Q: A tryptophan sits among the leucines and arginines of a helical stretch of this target. What is the protein, and what is the starting binder?

A: The target is a DUF2513 domain-containing protein from an unclassified Mesorhizobium, possibly just one domain of it. The binder is a 63-residue minibinder with two helices. Every structure and binding effect here is computed, not measured.

Target: MFAICASNSLCSLCQLCRLQRVFRIRRLRWLRHIQMKRDPDLIRKLLLRFEKTEEIRLSRPDLATDGYSEEQVRLHLDLLEEKGWLDHHIVQMGMTRFDTGYRPTHDGYDFLDSVRDPQIWEKTKQGARKVGALSLDVLSDIAKGIIKKRIADLSGVEVEF

Starting binder: SRKEKIKLARKIFKRNYKIFKENWELLERYKDKFDPKYYRQQMKELIEDFKESLRLYLEILNA

Predicted complex (target, then binder):
């Protein structure tokens, strides 16, 4: 039953087959949506990997992360590079390109410093959920605000980041 | 023939039910990855599509 019933929606068998296609298309859309959506935990985990190594640069395979697909990791590395939080170095040798990996920029390390503490990170995520935004700018602003308030509470001095 | 139509409809409906269960499980597993309004709308549509699949199957059985 793979023939398309052209415009004849009265055939109940054809409508059953159409619904099977609807279920499959919807599933594919959800999987793509999940893979294309920013995941703040993955962003933090990728940046933390650089603190656990003596290597100057990490390659894409080195940045594979449990619980995330290769596509999710690739997407987030691209986002971090576009934001200017990772530097991606590629060496051209004649007709061959060698991907020498990623290294955090100054801005990338600044964000990591803000969210390294798991308690600050959970509060940052909670704040971002309340405002309904999970962009890198919002996460950074909220994390810096939490740290700034804590410093002010401890010292009595208002700090600007 | 009516017999062959019913046999084919049962096969298709069983497959639709299997896919419905798989889709339900996927939405629940990744519930937190979706905007809450989008999740609710998708779950509602999934249920309505399965109810339509059941309605069509029963229609074939009763014809």
């Amino acid at each position: 039953m793979f023939a398309i019933c052209a415009s004849n929606s009265l055939c109940s068998l054809c409508q059953l087959c159409r619904l099977q296609r609807v279920f499959r298309i919807r599933r594919l859309r959800w999987l793509r949506h999940i893979q294309m959506k920013r995941d703040p935990d993955l962003i933090r985990k990728l940046l933390l990997r650089f603190e656990k190594t003596e290597e100057i640069r990490l390659s894409r395979p080195d940045l594979a992360t449990d619980g995330y697909s290769e596509e999710q990791v690739r997407l987030h590395l691209d986002l971090l590079e576009e934001k200017g939080w990772l530097d991606h170095h590629i060496v051209q040798m004649g007709m061959t390109r060698f991907d020498t990996g990623y290294r955090p920029t100054h801005d990338g390390y600044d964000f990591l410093d803000s969210v390294r503490d798991p308690q600050i990170w959970e509060k940052t995520k909670q704040g971002a959920r309340k405002v309904g935004a999970l962009s890198l700018d919002v996460l950074s602003d909220i994390a810096k605000g939490i740290i700034k308030k804590r410093i002010a509470d401890l010292s009595g001095v208002e700090v600007e980041f | 023939s009516r017999k062959e139509k019913i046999k084919l409809a049962r096969k298709i409906f069983k497959r639709n039910y299997k896919i419905f269960k798989e889709n339900w499980e996927l939405l629940e597993r990744y519930k937190d990855k979706f905007d809450p309004k989008y999740y609710r709308q998708q779950m509602k549509e999934l249920i309505e599509d399965f109810k339509e699949s059941l309605r069509l199957y029963l229609e074939i059985l009763n014809a």

Each variant mutates the template, the best binder so far, and is compared with it.

Q: Binder Asn23 hydrogen-bonds to the backbone of target Phe23 and rests against target Trp30. Would N23Q mature affinity?

A: No, predicted affinity erodes, and no reliable pose emerges. Glutamine may be too long for that backbone bond.

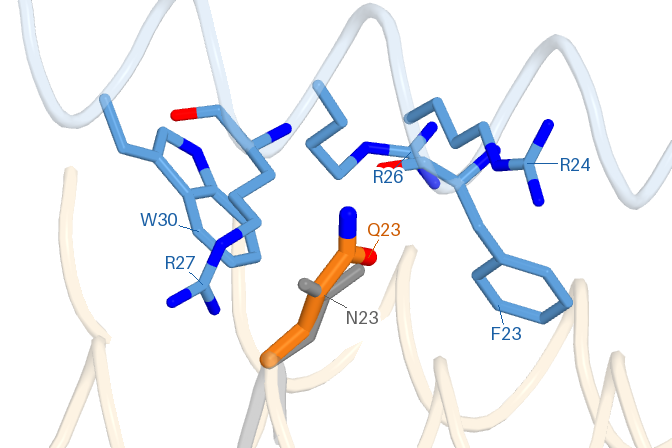
N23Q near target Phe23 and Trp30, with the old side chain gray, the new one orange and target residues blue. Here and below, any dashes link polar atoms that lie close in one sampled model; the discussion ignores those that don't recur across predictions.

Q: Binder Leu56 lies against target Ser12, Gln15 and Leu16. Does L56H damage the interface?

A: No, predicted binding benefits. Histidine keeps those neighbors and hydrogen-bonds to Ser12, so it probably suits this partly polar patch better. This variant becomes the template.

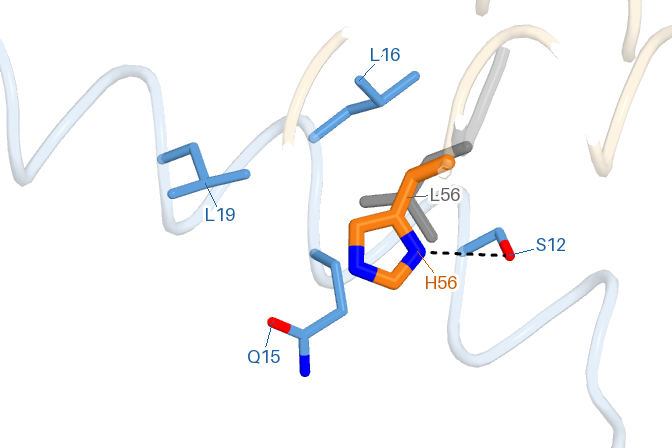
L56H beside target Ser12, Gln15 and Leu16.

Q: Binder Glu52 now pairs with target Arg18 and touches Leu19. Is E52F worth it?

A: Probably not; predicted binding falls steeply, with no dependable pose. Losing the salt bridge may contribute.

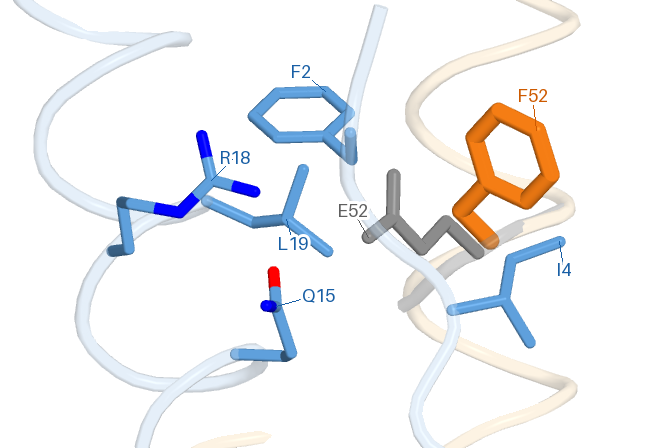
E52F near target Arg18 and Leu19.

Q: Binder Leu26 contacts target Arg27, Trp30 and Leu31, while binder Asp49 touches Leu19 and Phe23 and pairs with Arg26. Rate L26I with D49R.

A: Harmful to binding, most likely. Ile26 loses target Trp30, and both binder salt bridges to Arg26 disappear. Arginine plausibly suits this positive surface poorly, though either mutation could be responsible.

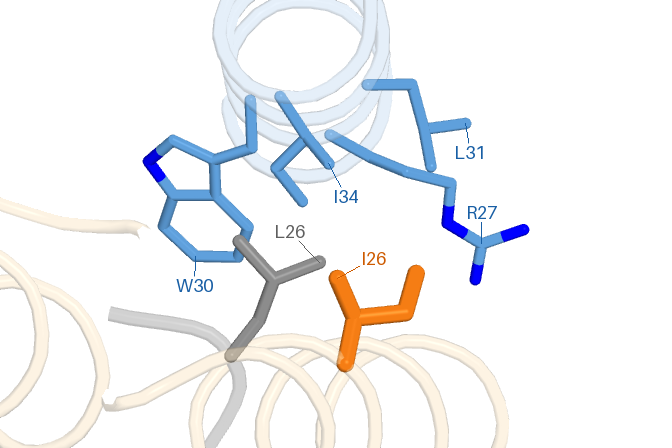
L26I beside target Arg27, Trp30 and Leu31.

Q: Binder Leu27 leans on target Trp30. Would L27F count as affinity-maturing?

A: No, modelled affinity drops sharply and the placement is uncertain. The ring may be too bulky here.

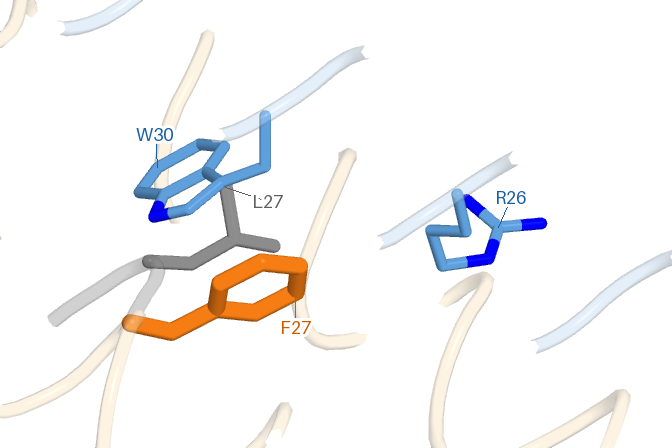
L27F near target Arg26 and Trp30.

Q: Binder Lys33 pairs with target Asp39, Gln42 hydrogen-bonds to target Trp30, and His56 to target Ser12. Do K33N, Q42E and H56L together hurt the interface?

A: Yes, predicted binding suffers, without a trustworthy pose. H56L undoes the earlier gain, but the other mutations may contribute.

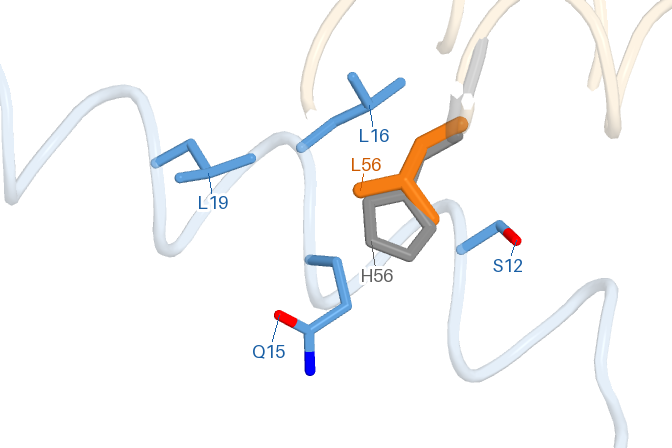
H56L near target Ser12, Gln15 and Leu16.

Q: What about A9V, L26F and K33Y? Binder Ala9 grazes target Leu13 and Leu16, Leu26 sits against target Trp30 and its neighbors, and Lys33 pairs with target Asp39. Worth it?

A: Probably, yes; a binding gain is predicted. Val9 still only grazes, but Phe26 additionally reaches target Ile34. Tyr33 gives up the salt bridge, lies against target Gln35, Met36 and Glu71, and forms a backbone-to-backbone hydrogen bond with Gln35. The rings plausibly extend the interface, though no mutation is isolated. All three enter the template.

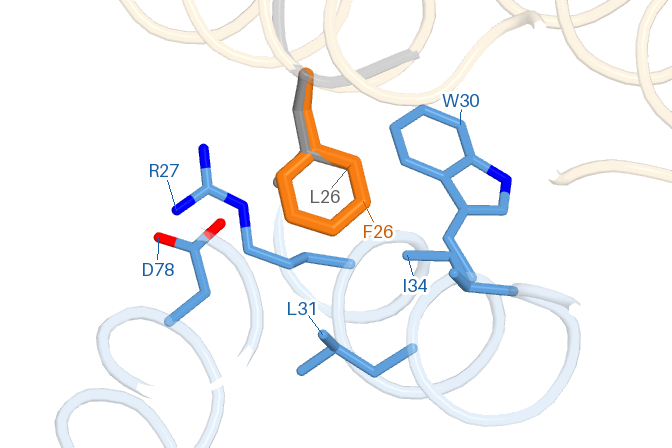
L26F among target Arg27, Trp30, Leu31 and Ile34.

Q: Binder Tyr30 now contacts target Ile34 and Leu75, and hydrogen-bonds to Asp78 and the backbones of Arg74 and Leu75. Rate Y30F.

A: Very harmful, most likely, with no convincing pose. Only the hydroxyl is removed, suggesting that its hydrogen bonds matter.

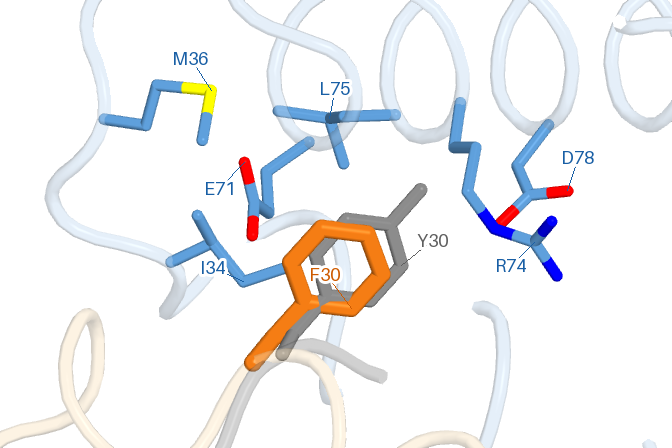
Y30F near target Arg74, Leu75 and Asp78.

Q: Binder Ile19 touches target Phe23, Glu22 brushes target Arg27, and Tyr30 makes those hydrogen bonds. Would I19L, E22D and Y30I mature affinity?

A: No, predicted affinity declines. Leu19 adds target Arg24, Asp22 has no stable partner, and Ile30 touches only target Trp30. The missing tyrosine bonds may matter again, though the contacts don't explain why Y30F fares worse.

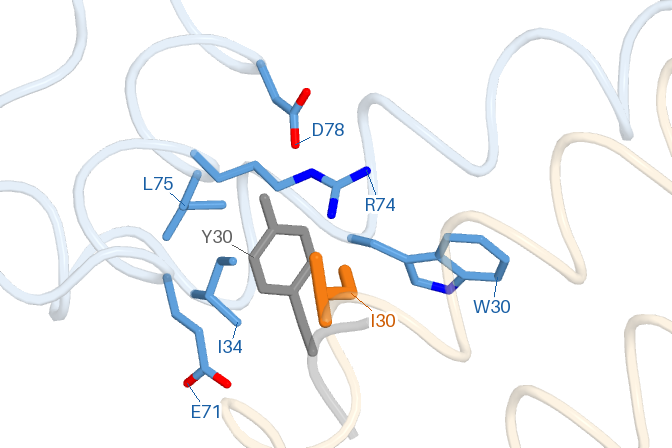
Y30I near target Trp30, Leu75 and Asp78.

Q: Binder Arg15 touches target Gln20 near the like-charged Arg24, Phe26 spans target Arg27 to Ile34, and Glu52 pairs with target Arg18. Do R15H, F26M and E52F damage the interface?

A: Yes, binding is expected to suffer. His15 keeps Gln20, Met26 loses Ile34, and Phe52 touches target Gln15 and Leu19 without the salt bridge. Those losses may outweigh any relief of repulsion.

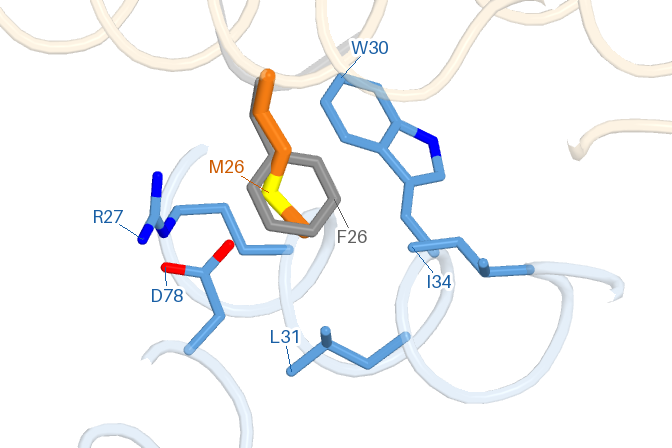
F26M beside target Trp30, Leu31 and Ile34.

Q: Binder Phe26 and Tyr30 both touch target Ile34, and binder Phe34, in the loop, contacts target Trp30, His33 and Ile34. Are F26M, Y30K and F34I worthwhile?

A: Probably not; predicted binding plunges and the pose is unresolved. Removing three rings at once probably strips away too much packing.

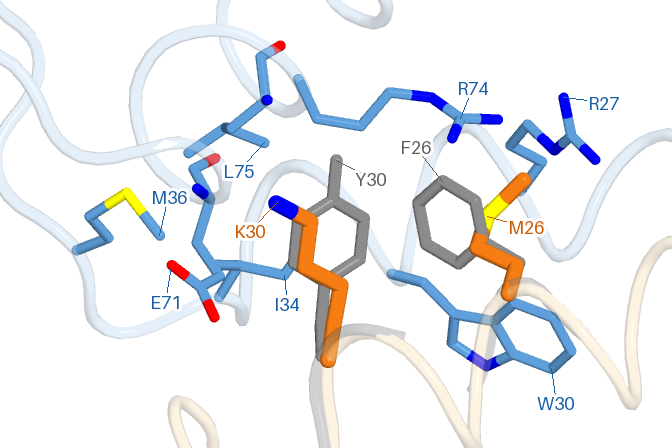
Y30K and F26M near target Trp30, Ile34 and Leu75.

Q: Binder Tyr33 lies along target Gln35, Met36 and Glu71, Leu46 touches target Phe23, and Glu59 hydrogen-bonds to target Ser12. Rate Y33D, L46P and E59V together.

A: Severely harmful, most likely, and no credible pose appears. Proline could disrupt the binder's second helix, aspartate could repel Glu71, and valine's side chain cannot hydrogen-bond.

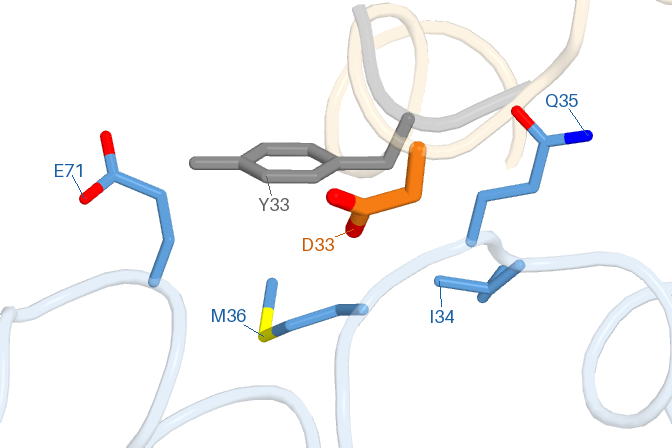
Y33D near target Gln35, Met36 and Glu71.

Q: Binder Glu22 skims target Arg27, while Phe26 and Gln42 both contact target Trp30. Would E22Y, F26L and Q42N be affinity-maturing?

A: No, computed affinity erodes greatly, with no settled pose. The smaller residues at 26 and 42 may reach less well, but the blame can't be assigned.

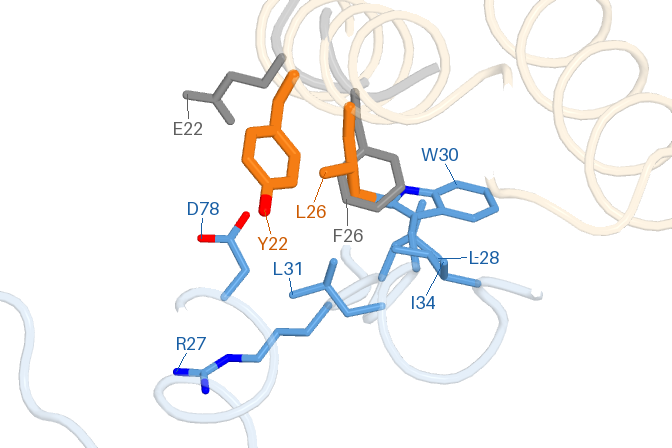
F26L and E22Y near target Arg27, Trp30 and Leu31.

Q: Binder Leu46 rests on target Phe23. Does L46I harm the interface?

A: Yes, predicted binding suffers badly and the pose is doubtful. Isoleucine is the same size, so its branching close to the backbone may be the problem.

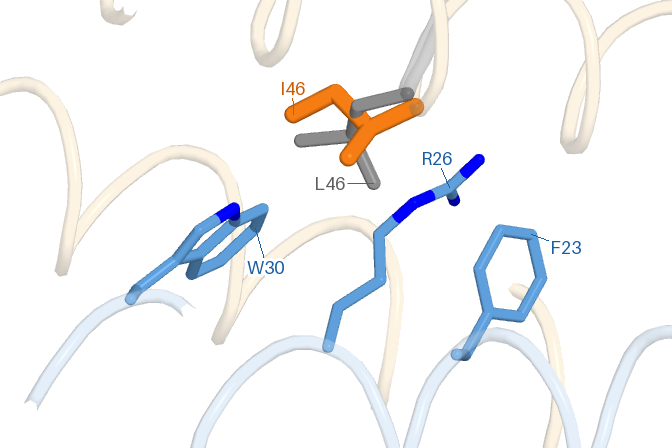
L46I near target Phe23, Arg26 and Trp30.

Q: Binder Gln42 hydrogen-bonds to target Trp30, and Asp49 pairs with target Arg26. Is Q42E with D49K worth trying?

A: Probably not; binding is predicted to fall. Glu42 keeps its bond and adds salt bridges to target Arg26 and Arg29, but Lys49 loses its own and sits near target Arg18. As with D49R, a positive charge at 49 is the suspect, though neither is tested alone.

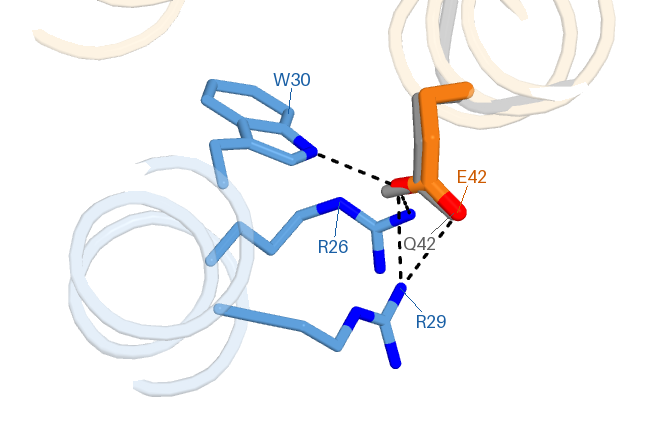
Q42E beside target Arg26, Arg29 and Trp30.

Q: Binder Glu22 hardly reaches target Arg27, and binder Arg29 pairs with target Asp78 while lying against the like-charged Arg74. Rate E22R with R29Y.

A: Beneficial to binding, most likely. Tyr29 lies against target Glu71 and Arg74, plausibly replacing repulsion with packing. Arg22 sits near target Arg27 and Arg97, so its contacts don't explain the gain. Both mutations join the template.

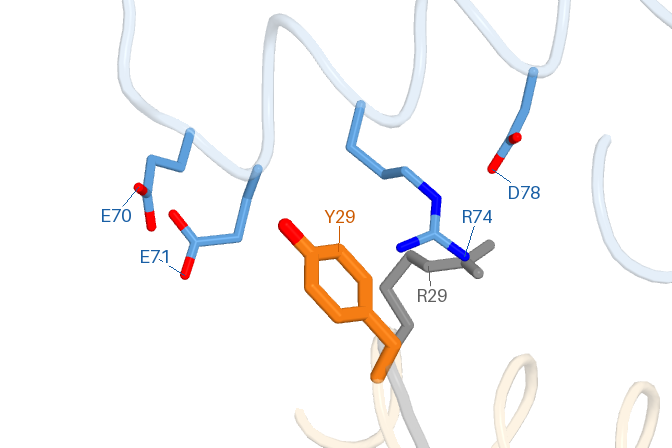
R29Y beside target Glu71, Arg74 and Asp78.

Q: Binder Phe34 contacts target Trp30, His33 and Ile34. Would F34L mature affinity?

A: No, predicted affinity falls a long way. Leucine keeps His33 and Ile34 but loses Trp30, and the binder shifts. The ring probably helps hold it in position.

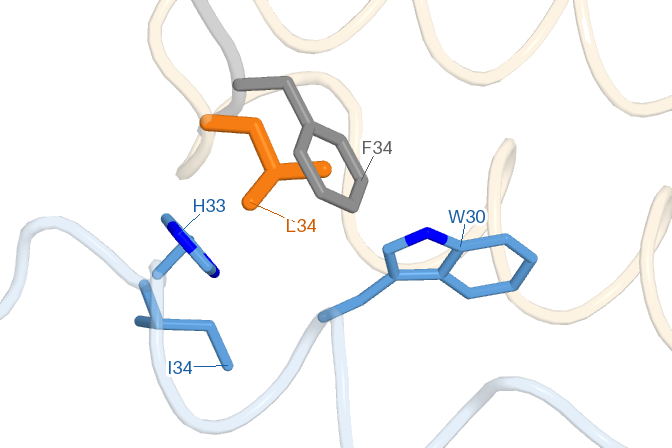
F34L beside target Trp30, His33 and Ile34.

Q: Binder Leu27 still sits against target Trp30. Does L27N damage the interface?

A: Yes, modelled binding suffers heavily, with no reliable placement. Given L27F as well, this spot seems to need a nonpolar side chain of leucine's size.

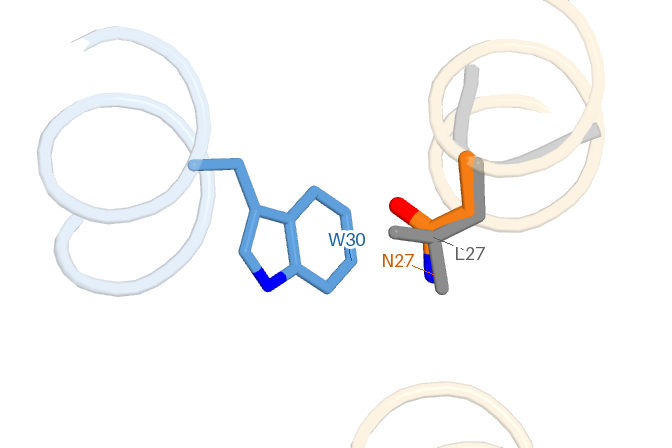
L27N near target Trp30.

Q: Which design comes out best?

A: The template carrying A9V, E22R, L26F, R29Y, K33Y and L56H. It is predicted to bind far better than the start, with a confidently modelled interface.

Final binder: SRKEKIKLVRKIFKRNYKIFKRNWEFLEYYKDYFDPKYYRQQMKELIEDFKESLRHYLEILNA

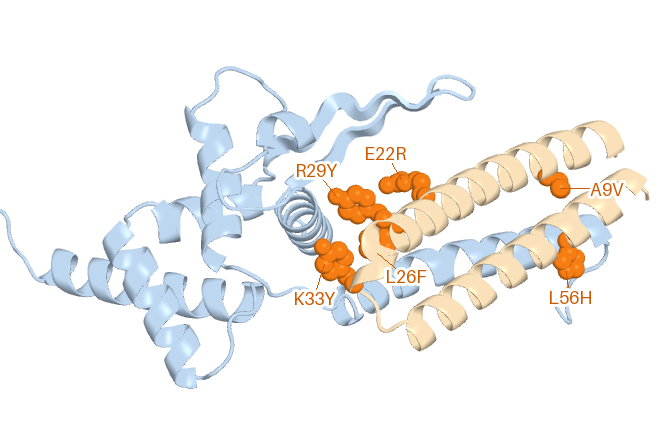
The final complex, with the target pale blue, the binder pale orange and side chains that differ from the start as orange spheres.

Q: What does this target want from a binder?

A: The predictions favor surrounding target Trp30 with binder Asn23, Phe26, Leu27, Phe34 and Gln42, and keeping leucine at binder 46. Binder 30 does best as tyrosine, whose hydroxyl can bond near target Asp78. Tyrosines at binder 29 and 33 extend the interface toward target Arg74, Glu71 and Met36, although both are only tested alongside other mutations. At the other end, the predictions favor histidine at binder 56, by target Ser12 and Gln15, and acidic residues at 49 and 52, near the target's arginines.

They disfavor positive charge at binder 49, losing the ring at 34 or the hydroxyl at 30, and even modest changes of shape at 23, 27 and 46.